The binder covers a patch of a diguanylate cyclase from a Gemmatimonadota bacterium, made up of one face of a helix, the loop that follows it and a neighbouring strand. All structures and outcomes here are computed predictions, with no experiment behind them.

The target sequence is: MDLTDSLLKRVLTDNETGLCNRNGFRLEVERTFERAQRYGFPVSIVTFRCDGGGSEALVQLARRFATAVRSSDCLARTGSCELRLLLTHEDAERTDLVVNRLGQLCRDFDELCPDGLRIESTVQDEPEREEFRRLLDDL

The starting design, a 65-residue minibinder, is: MKFKYKIKKIEGRYILFIYEPRKRNGKKPQRRTVYIYSIADKDNKEEAEEALRKKFEEVVKELEQ

Computed backbone of the complex, before any changes:
């Protein structure tokens, strides 16, 4: 491991949670879409927002979610009140199952996230270059 | 109204799921969950479901802005 790799890891992770940050997530999405186009598997990106709880609530949410995602998934803190999750080989139906499972880990939403958990998801069953480029621009 | 909801009781809480039905060419309709909220268990199931139904209506107003 050279110094360049060590610096990239520091630029790519969120200090408070130990997760990927926005930069790390963007890079992982780029790499994943290249593989998905080549090998023909679906890719999903899920965005979770906990606006009413502030950054401390989001950090706690991130820690709970991290216990329940696969090592092949990329969970990232992409904003003060925002988490994003990259799923590979998961179609829209299975992506919604993952979203529901993660949401159930926040049983005290009325205290932790008083405005609830807002969710946006994008599922690419057949990833295409134009949709991929638009997706990266929005990250 | 394009949003629907489901309420489940899980481990001492009632959970509201708000979702958007999405159509797929030649396939079953797909659900896309857009909001999750929970409240503590209540002695009266109907009271809990009414509270979450009201929450659904409030959230839908915001989603449709």
């Amino acid at each position: 491991m050279d110094l360049t790799d060590s610096l990239l890891k520091r630029v790519l992770t969120d200090n408070e949670t130990g997760l990927c940050n926005r930069n790390g997530f963007r890079l992982e999405v780029e790499r994943t879409f290249e593989r998905a186009q080549r090998y023909g598997f679906p890719v999903s990106i899920v965005t979770f927002r906990c606006d009413g709880g502030g950054s401390e609530a989001l950090v706690q949410l991130a820690r709970r979610f991290a216990t329940a995602v696969r090592s092949s998934d990329c969970l990232a803190r992409t904003g003060s009140c925002e988490l994003r999750l990259l799923l590979t080989h998961e179609d829209a139906e299975r992506t919604d199952l993952v979203v529901n499972r993660l949401g159930q880990l926040c049983r005290d939403f009325d205290e932790l996230c008083p405005d609830g958990l807002r969710i946006e998801s994008t599922v690419q069953d057949e990833p295409e270059r134009e949709e991929f480029r638009r997706l990266l621009d929005d990250l | 109204m394009k949003f629907k909801y489901k309420i489940k009781k899980i481990e001492g809480r009632y959970i509201l799921f708000i979702y958007e039905p999405r159509k797929r060419n030649g396939k079953k309709p797909q659900r896309r969950t857009v909001y999750i909220y929970s409240i503590a268990d209540k002695d009266n199931k109907e009271e809990a479901e009414e509270a979450l139904r009201k929450k659904f209506e409030e959230v839908v107003k915001e989603l449709e802005q």

The binder's third strand pairs with the target's strand at L117 and I119, while its first two strands reach the helix and loop. Each variant is made from, and compared with, the best design so far, called the reference. All edits are in the binder.

Problem: What does I to R at position 36, in the third strand, do?

Solution: Computed binding goes down sharply. I36 rests against the target's G103, F109 and I119 and shares a backbone hydrogen bond with L117. The variant has no reliable placement, probably because a long, charged side chain suits this nonpolar spot poorly.

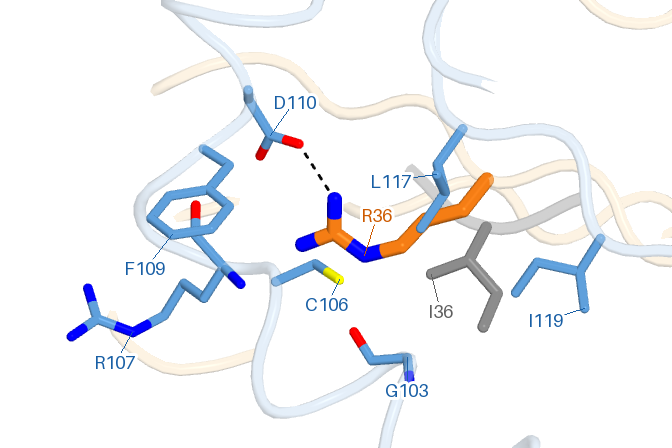
I to R at position 36 near the target's G103, F109 and I119, with the old side chain gray, the new one orange and target residues blue. The close-ups each come from a single predicted structure, whose polar contacts are dashed; the text follows the consensus of the predictions, so the two can differ.

Problem: How do R to M at position 13 and R to K at position 22, both in the second strand, fare?

Solution: The result is a large predicted loss, with no dependable pose. R13 lies against the target's R107 and D108, hydrogen bonds to the R107 backbone and forms a salt bridge with D110, whereas R22 only grazes S121. Methionine cannot make those polar bonds, but neither edit is tested alone.

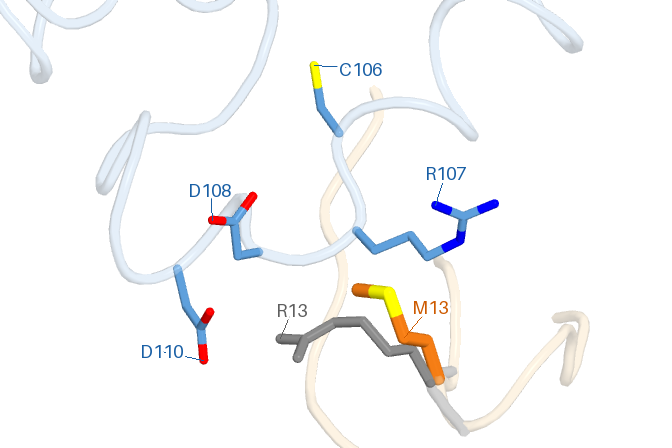
R to M at position 13, overlaid on the earlier pose beside the target's R107, D108 and D110.

Problem: What follows from Q to R at position 30, T to S at position 33 and S to Y at position 38, all in the third strand?

Solution: Computed binding drops steeply, and the binder's placement becomes uncertain. In the reference, Q30 brushes the target's A92 and E93, T33 hydrogen bonds to D96 and N100 and touches V99, and S38 bonds to the R107 backbone. Losing threonine's methyl group or crowding the loop with tyrosine could each contribute.

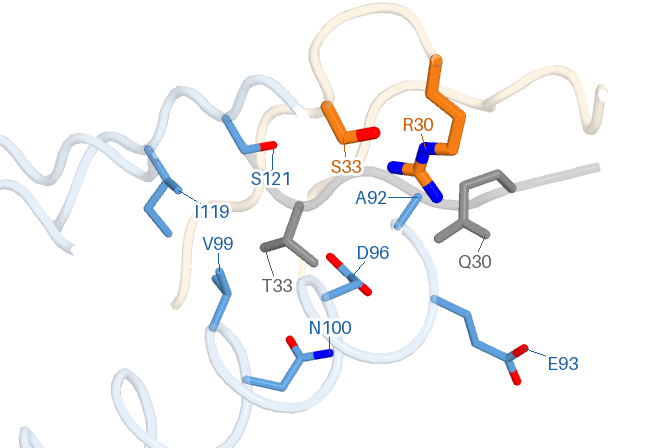
Q to R at position 30 and T to S at position 33, overlaid on the earlier pose near the target's A92, D96, V99 and N100.

Problem: What is the effect of R to Y at position 13?

Solution: It brings a predicted gain, and the variant becomes the reference. Y13 gives up arginine's salt bridge and hydrogen bond but still lies against the target's R107 and D108. Nearby, the binder's F17 reaches G103, Y37 reaches P114 and S38 bonds to the C106 backbone. A flat ring may seat the binder better against this loop.

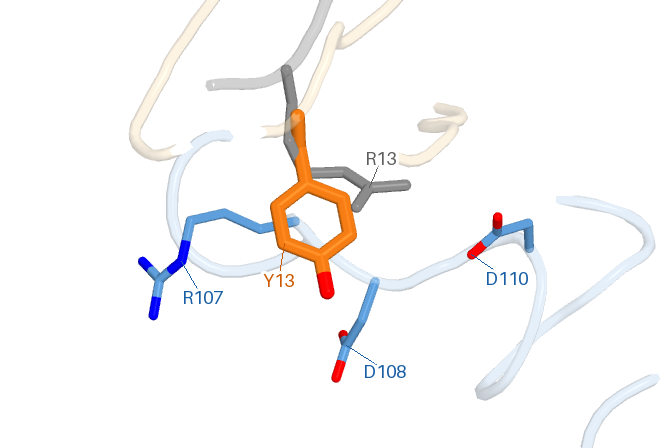
R to Y at position 13, with the target's R107, D108 and D110.

Problem: How does the design respond to Q to M at position 30 and V to A at position 34?

Solution: Computed binding goes down. M30 retains the contact with the target's A92 and adds packing and a backbone bond with V123, while A34 preserves the backbone bond to I119. However, the binder shifts, and its T33 loses hold of D96 and V99, which may outweigh the additions.

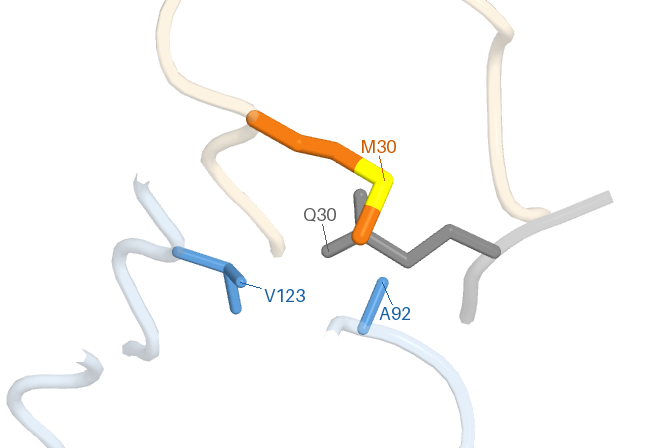
Q to M at position 30 near the target's A92 and V123, with the old binder overlaid on the new pose.

Problem: What about V to N at position 34 with Y to F at position 37?

Solution: A large loss is predicted. N34 still pairs with the target's I119, but F37 touches only D115 and G116, where Y37 spans F109, D110, P114 and G116. The binder moves, and its I15 leaves Q104. Asparagine favors strands less than valine does, so the missing tyrosine hydroxyl need not be the cause.

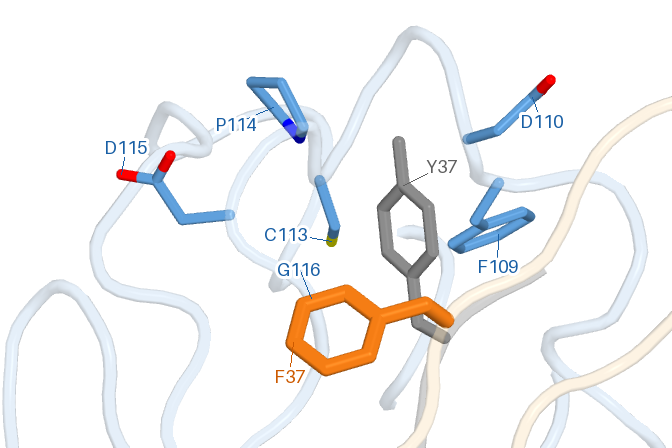
Y to F at position 37, with the target's F109, D110, P114, D115 and G116.

Problem: What happens with R to D at position 24, in a binder loop?

Solution: Computed binding stays about level, and the reference stands. R24 forms a salt bridge with the target's E93 in the reference, while D24 has no lasting partner. Even charge reversal is tolerated, suggesting that this bridge contributes little.

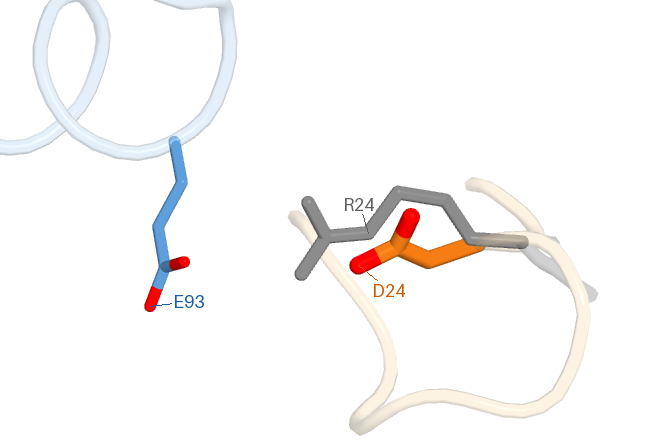
R to D at position 24, with the target's E93.

Problem: How do F to H at position 17, in the second strand, and I to T at position 36 turn out?

Solution: They give a heavy predicted loss and no trustworthy pose. F17 covers the target's N100 and G103, and I36 meets G103, C106 and I119. Both replacements are smaller and more polar, which plausibly weakens packing against the helix, though their shares cannot be separated.

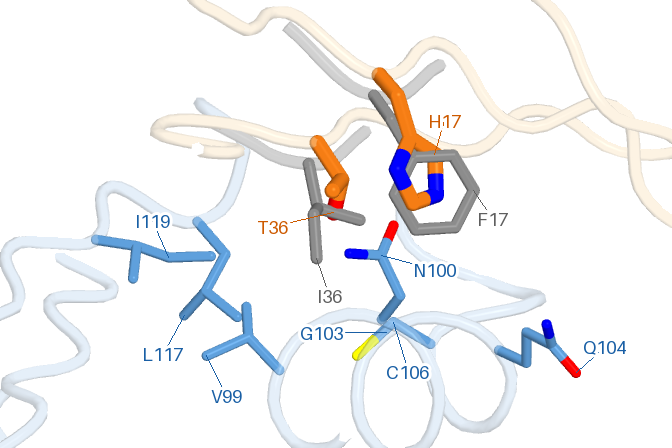
F to H at position 17 and I to T at position 36, overlaid on the earlier pose near the target's N100, G103 and I119.

Problem: What comes of K to L at position 6, in the first strand, and Y to P at position 37?

Solution: Computed binding falls a long way. K6 only skims the target's N100, and L6 makes no consistent contact. P37 trades tyrosine's loop contacts for L117, and the binder adopts a different pose. Proline lacks a backbone NH and may distort the pairing strand.

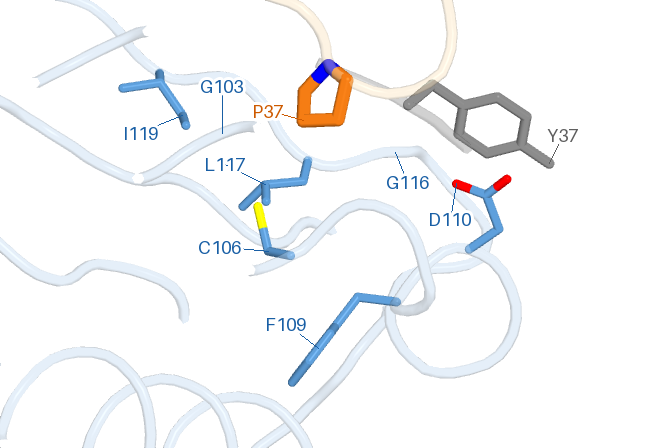
Y to P at position 37, with the target's F109, D110, G116 and L117.

Problem: Where do Y to F at position 13, I to F at position 36 and S to A at position 38 lead?

Solution: They lead to a large predicted loss, without a reliable pose. Y13 lies on the target's R107 and D108, I36 sits among G103, C106 and I119, and S38 bonds to the backbone of C106, F109 and D110. The variant removes hydroxyls at 13 and 38 and adds bulk at 36, any of which might matter.

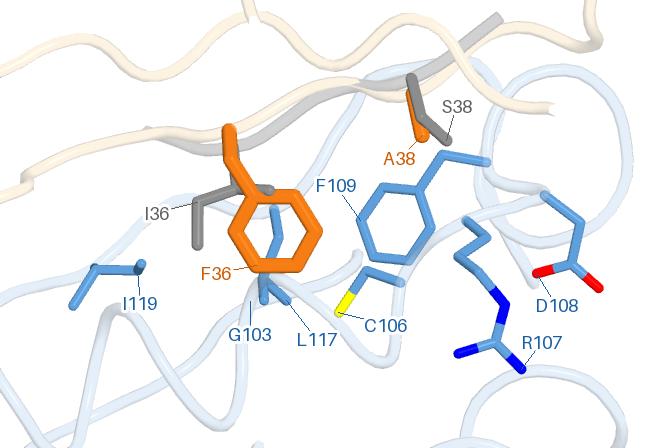
I to F at position 36 and S to A at position 38, overlaid on the earlier pose near the target's G103, C106, F109 and I119.

Problem: What is the outcome of R to M at position 31, Y to E at position 35 and Y to W at position 37?

Solution: Computed binding goes down markedly. Position 31 is marginal before and after. E35 forms a salt bridge with the target's R118 but gives up tyrosine's spread over D115, G116 and L117, and W37 loses F109, D110 and P114. The binder's S38 also loses bonds to C106 and D110. The new charge pair apparently cannot make up for the looser fit.

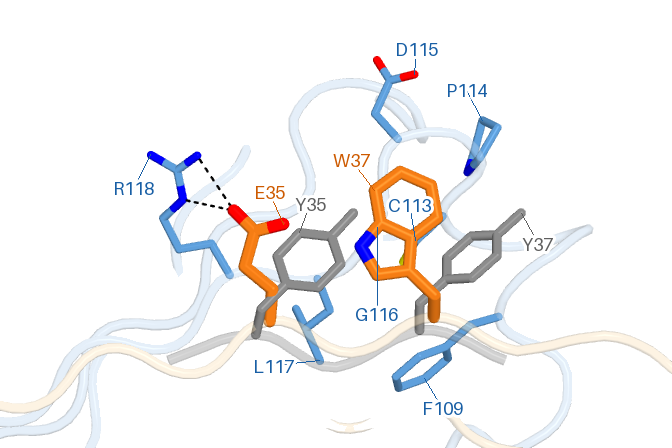
Y to E at position 35 and Y to W at position 37, with the target's F109 and P114 through R118.

Problem: What does P to T at position 29, in a binder loop, change?

Solution: Predicted binding is essentially unchanged, so the edit is not kept. P29 has no stable contact, and T29 merely brushes the target's T122, V123, Q124 and E131, seemingly too lightly to matter.

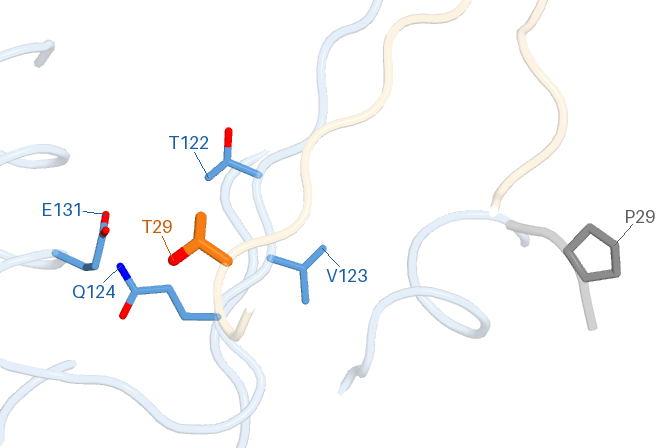
P to T at position 29 near the target's T122, V123, Q124 and E131, with the old binder overlaid on the new pose.

Problem: How does S to M at position 38 perform?

Solution: This single edit causes a large predicted loss. M38 presses against the target's C106, R107 and D110, but serine's hydrogen bonds to the loop backbone disappear. The binder's I15, F17 and Y37 lose contacts too. The site seems to need a small hydroxyl-bearing residue, consistent with the losses in the variants carrying tyrosine or alanine here.

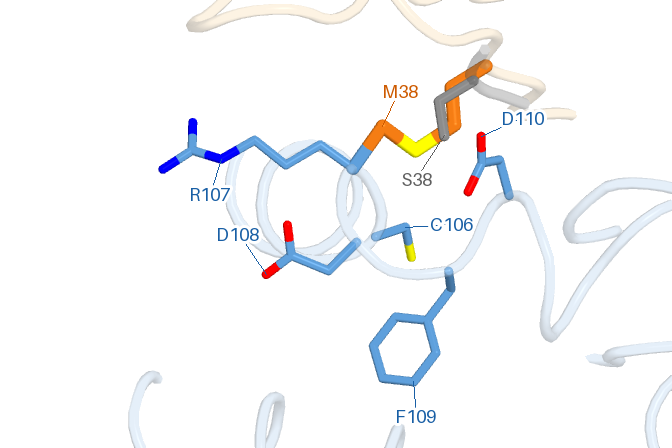
S to M at position 38, with the target's C106 through D110.

Problem: What results from Y to K at position 37 and I to K at position 39?

Solution: Computed binding is far lower, and no pose is dependable. Y37 lies across the target's F109, D110, P114 and G116, while I39 hardly reaches D110. These contacts do not reveal which lysine is responsible.

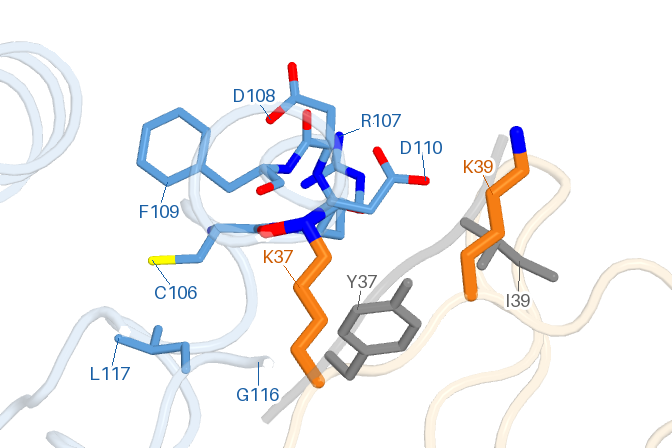
Y to K at position 37 and I to K at position 39, near the target's F109, D110 and G116.

Problem: What happens with K to E at position 8, Y to K at position 19 and Y to K at position 37?

Solution: Computed binding goes up, and all three edits enter the reference. In the first strand, E8 turns a faint contact with the target's Q104 into a hydrogen bond. In the second, K19 bonds to N100, where tyrosine has no steady partner. K37 bonds to the backbone of D110 and P114 and still touches G116. These polar matches may outweigh the packing lost at the binder's F17 and Q30, though no edit earns the credit alone. Lysine at 37 is evidently acceptable here, casting suspicion on K39 or the lysine pair in the previous variant.

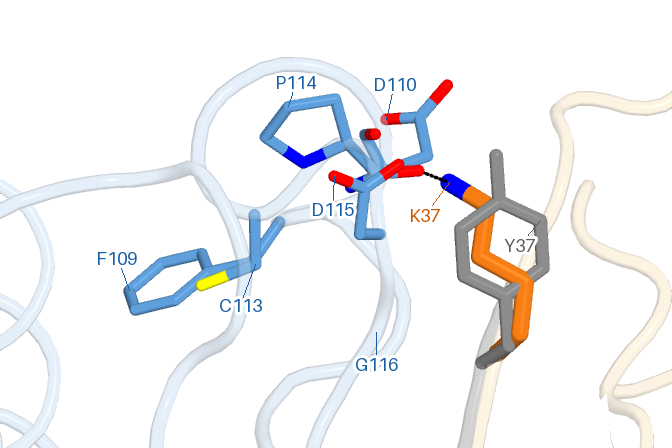
Y to K at position 37, with the target's D110, P114 and G116.

Problem: What do P to L at position 21, in the second strand, and F to Y at position 56, in the binder's helix, do?

Solution: The pair yields a predicted gain and is carried forward. Neither position holds a contact with the target before or after, so the effect is probably indirect, perhaps through a more regular strand without proline. The binder's K19 gains a salt bridge with D96 as R22 loses one, and F17 and Q30 return to N100 and A92.

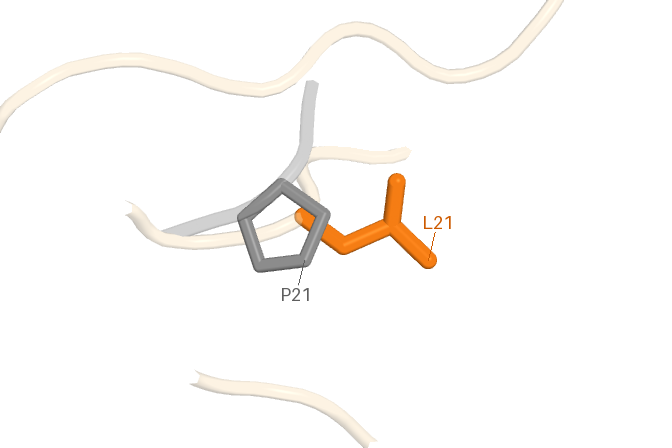
P to L at position 21, with no target residue close enough to draw.

Problem: How do F to R at position 17, I to L at position 36 and E to D at position 62, in the helix, fare?

Solution: Computed binding holds roughly steady, and the reference stays. R17 still rests on the target's N100, and D62 preserves a salt bridge with R118. L36 loses G103 but keeps I119 and the backbone bond to L117, suggesting that a similar aliphatic residue can serve. The binder's Q30 gains a hydrogen bond to A92, while E8 and K19 lose theirs to Q104 and N100.

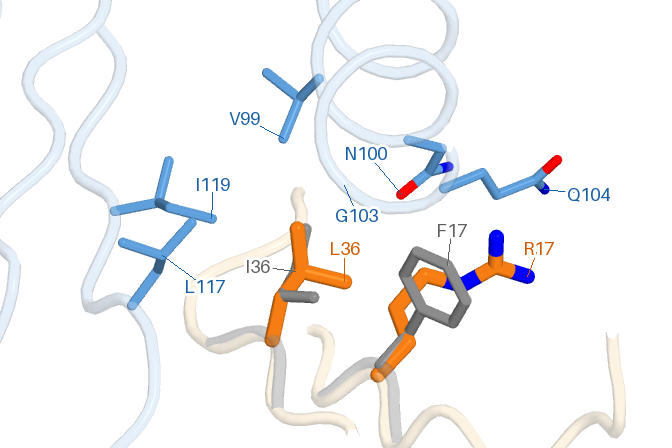
F to R at position 17 and I to L at position 36, with the target's N100, G103, L117 and I119.

The best design overall carries E8, Y13, K19, L21, K37 and Y56. Its modelled interface is confident, and it shows a large predicted gain over the start.

Its sequence is: MKFKYKIEKIEGYYILFIKELRKRNGKKPQRRTVYIKSIADKDNKEEAEEALRKKYEEVVKELEQ

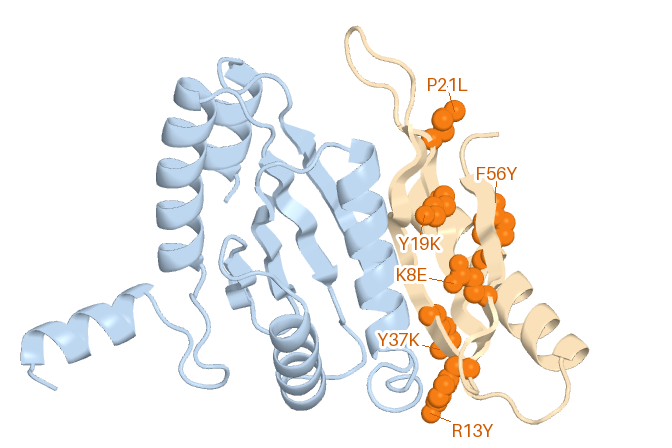
The final complex, with the target pale blue, the binder pale orange and side chains that differ from the start as orange spheres.

The predictions favor a binder built around its third strand, with positions 34 and 36 pairing with the target's I119 and L117. Position 36 appears to need a medium aliphatic side chain, isoleucine or leucine, and position 38 a small hydrogen bonder such as serine. T33, V34 and Y35 are worth keeping, although they are only ever changed alongside other residues.

Around that strand, the predictions favor tyrosine at 13 against the target's R107 and D108 and, as a group, E8 facing Q104, K19 facing D96 and N100, and K37 reaching the loop backbone. L21 and Y56 seem to help as a pair without direct contact, while loop positions 24 and 29 look tolerant. They disfavor arginine at 36 and methionine at 38 most clearly. Less certainly, they warn against polar or aromatic residues at 36, proline at 37, lysine at 39, and new peripheral contacts that come at the expense of the central fit.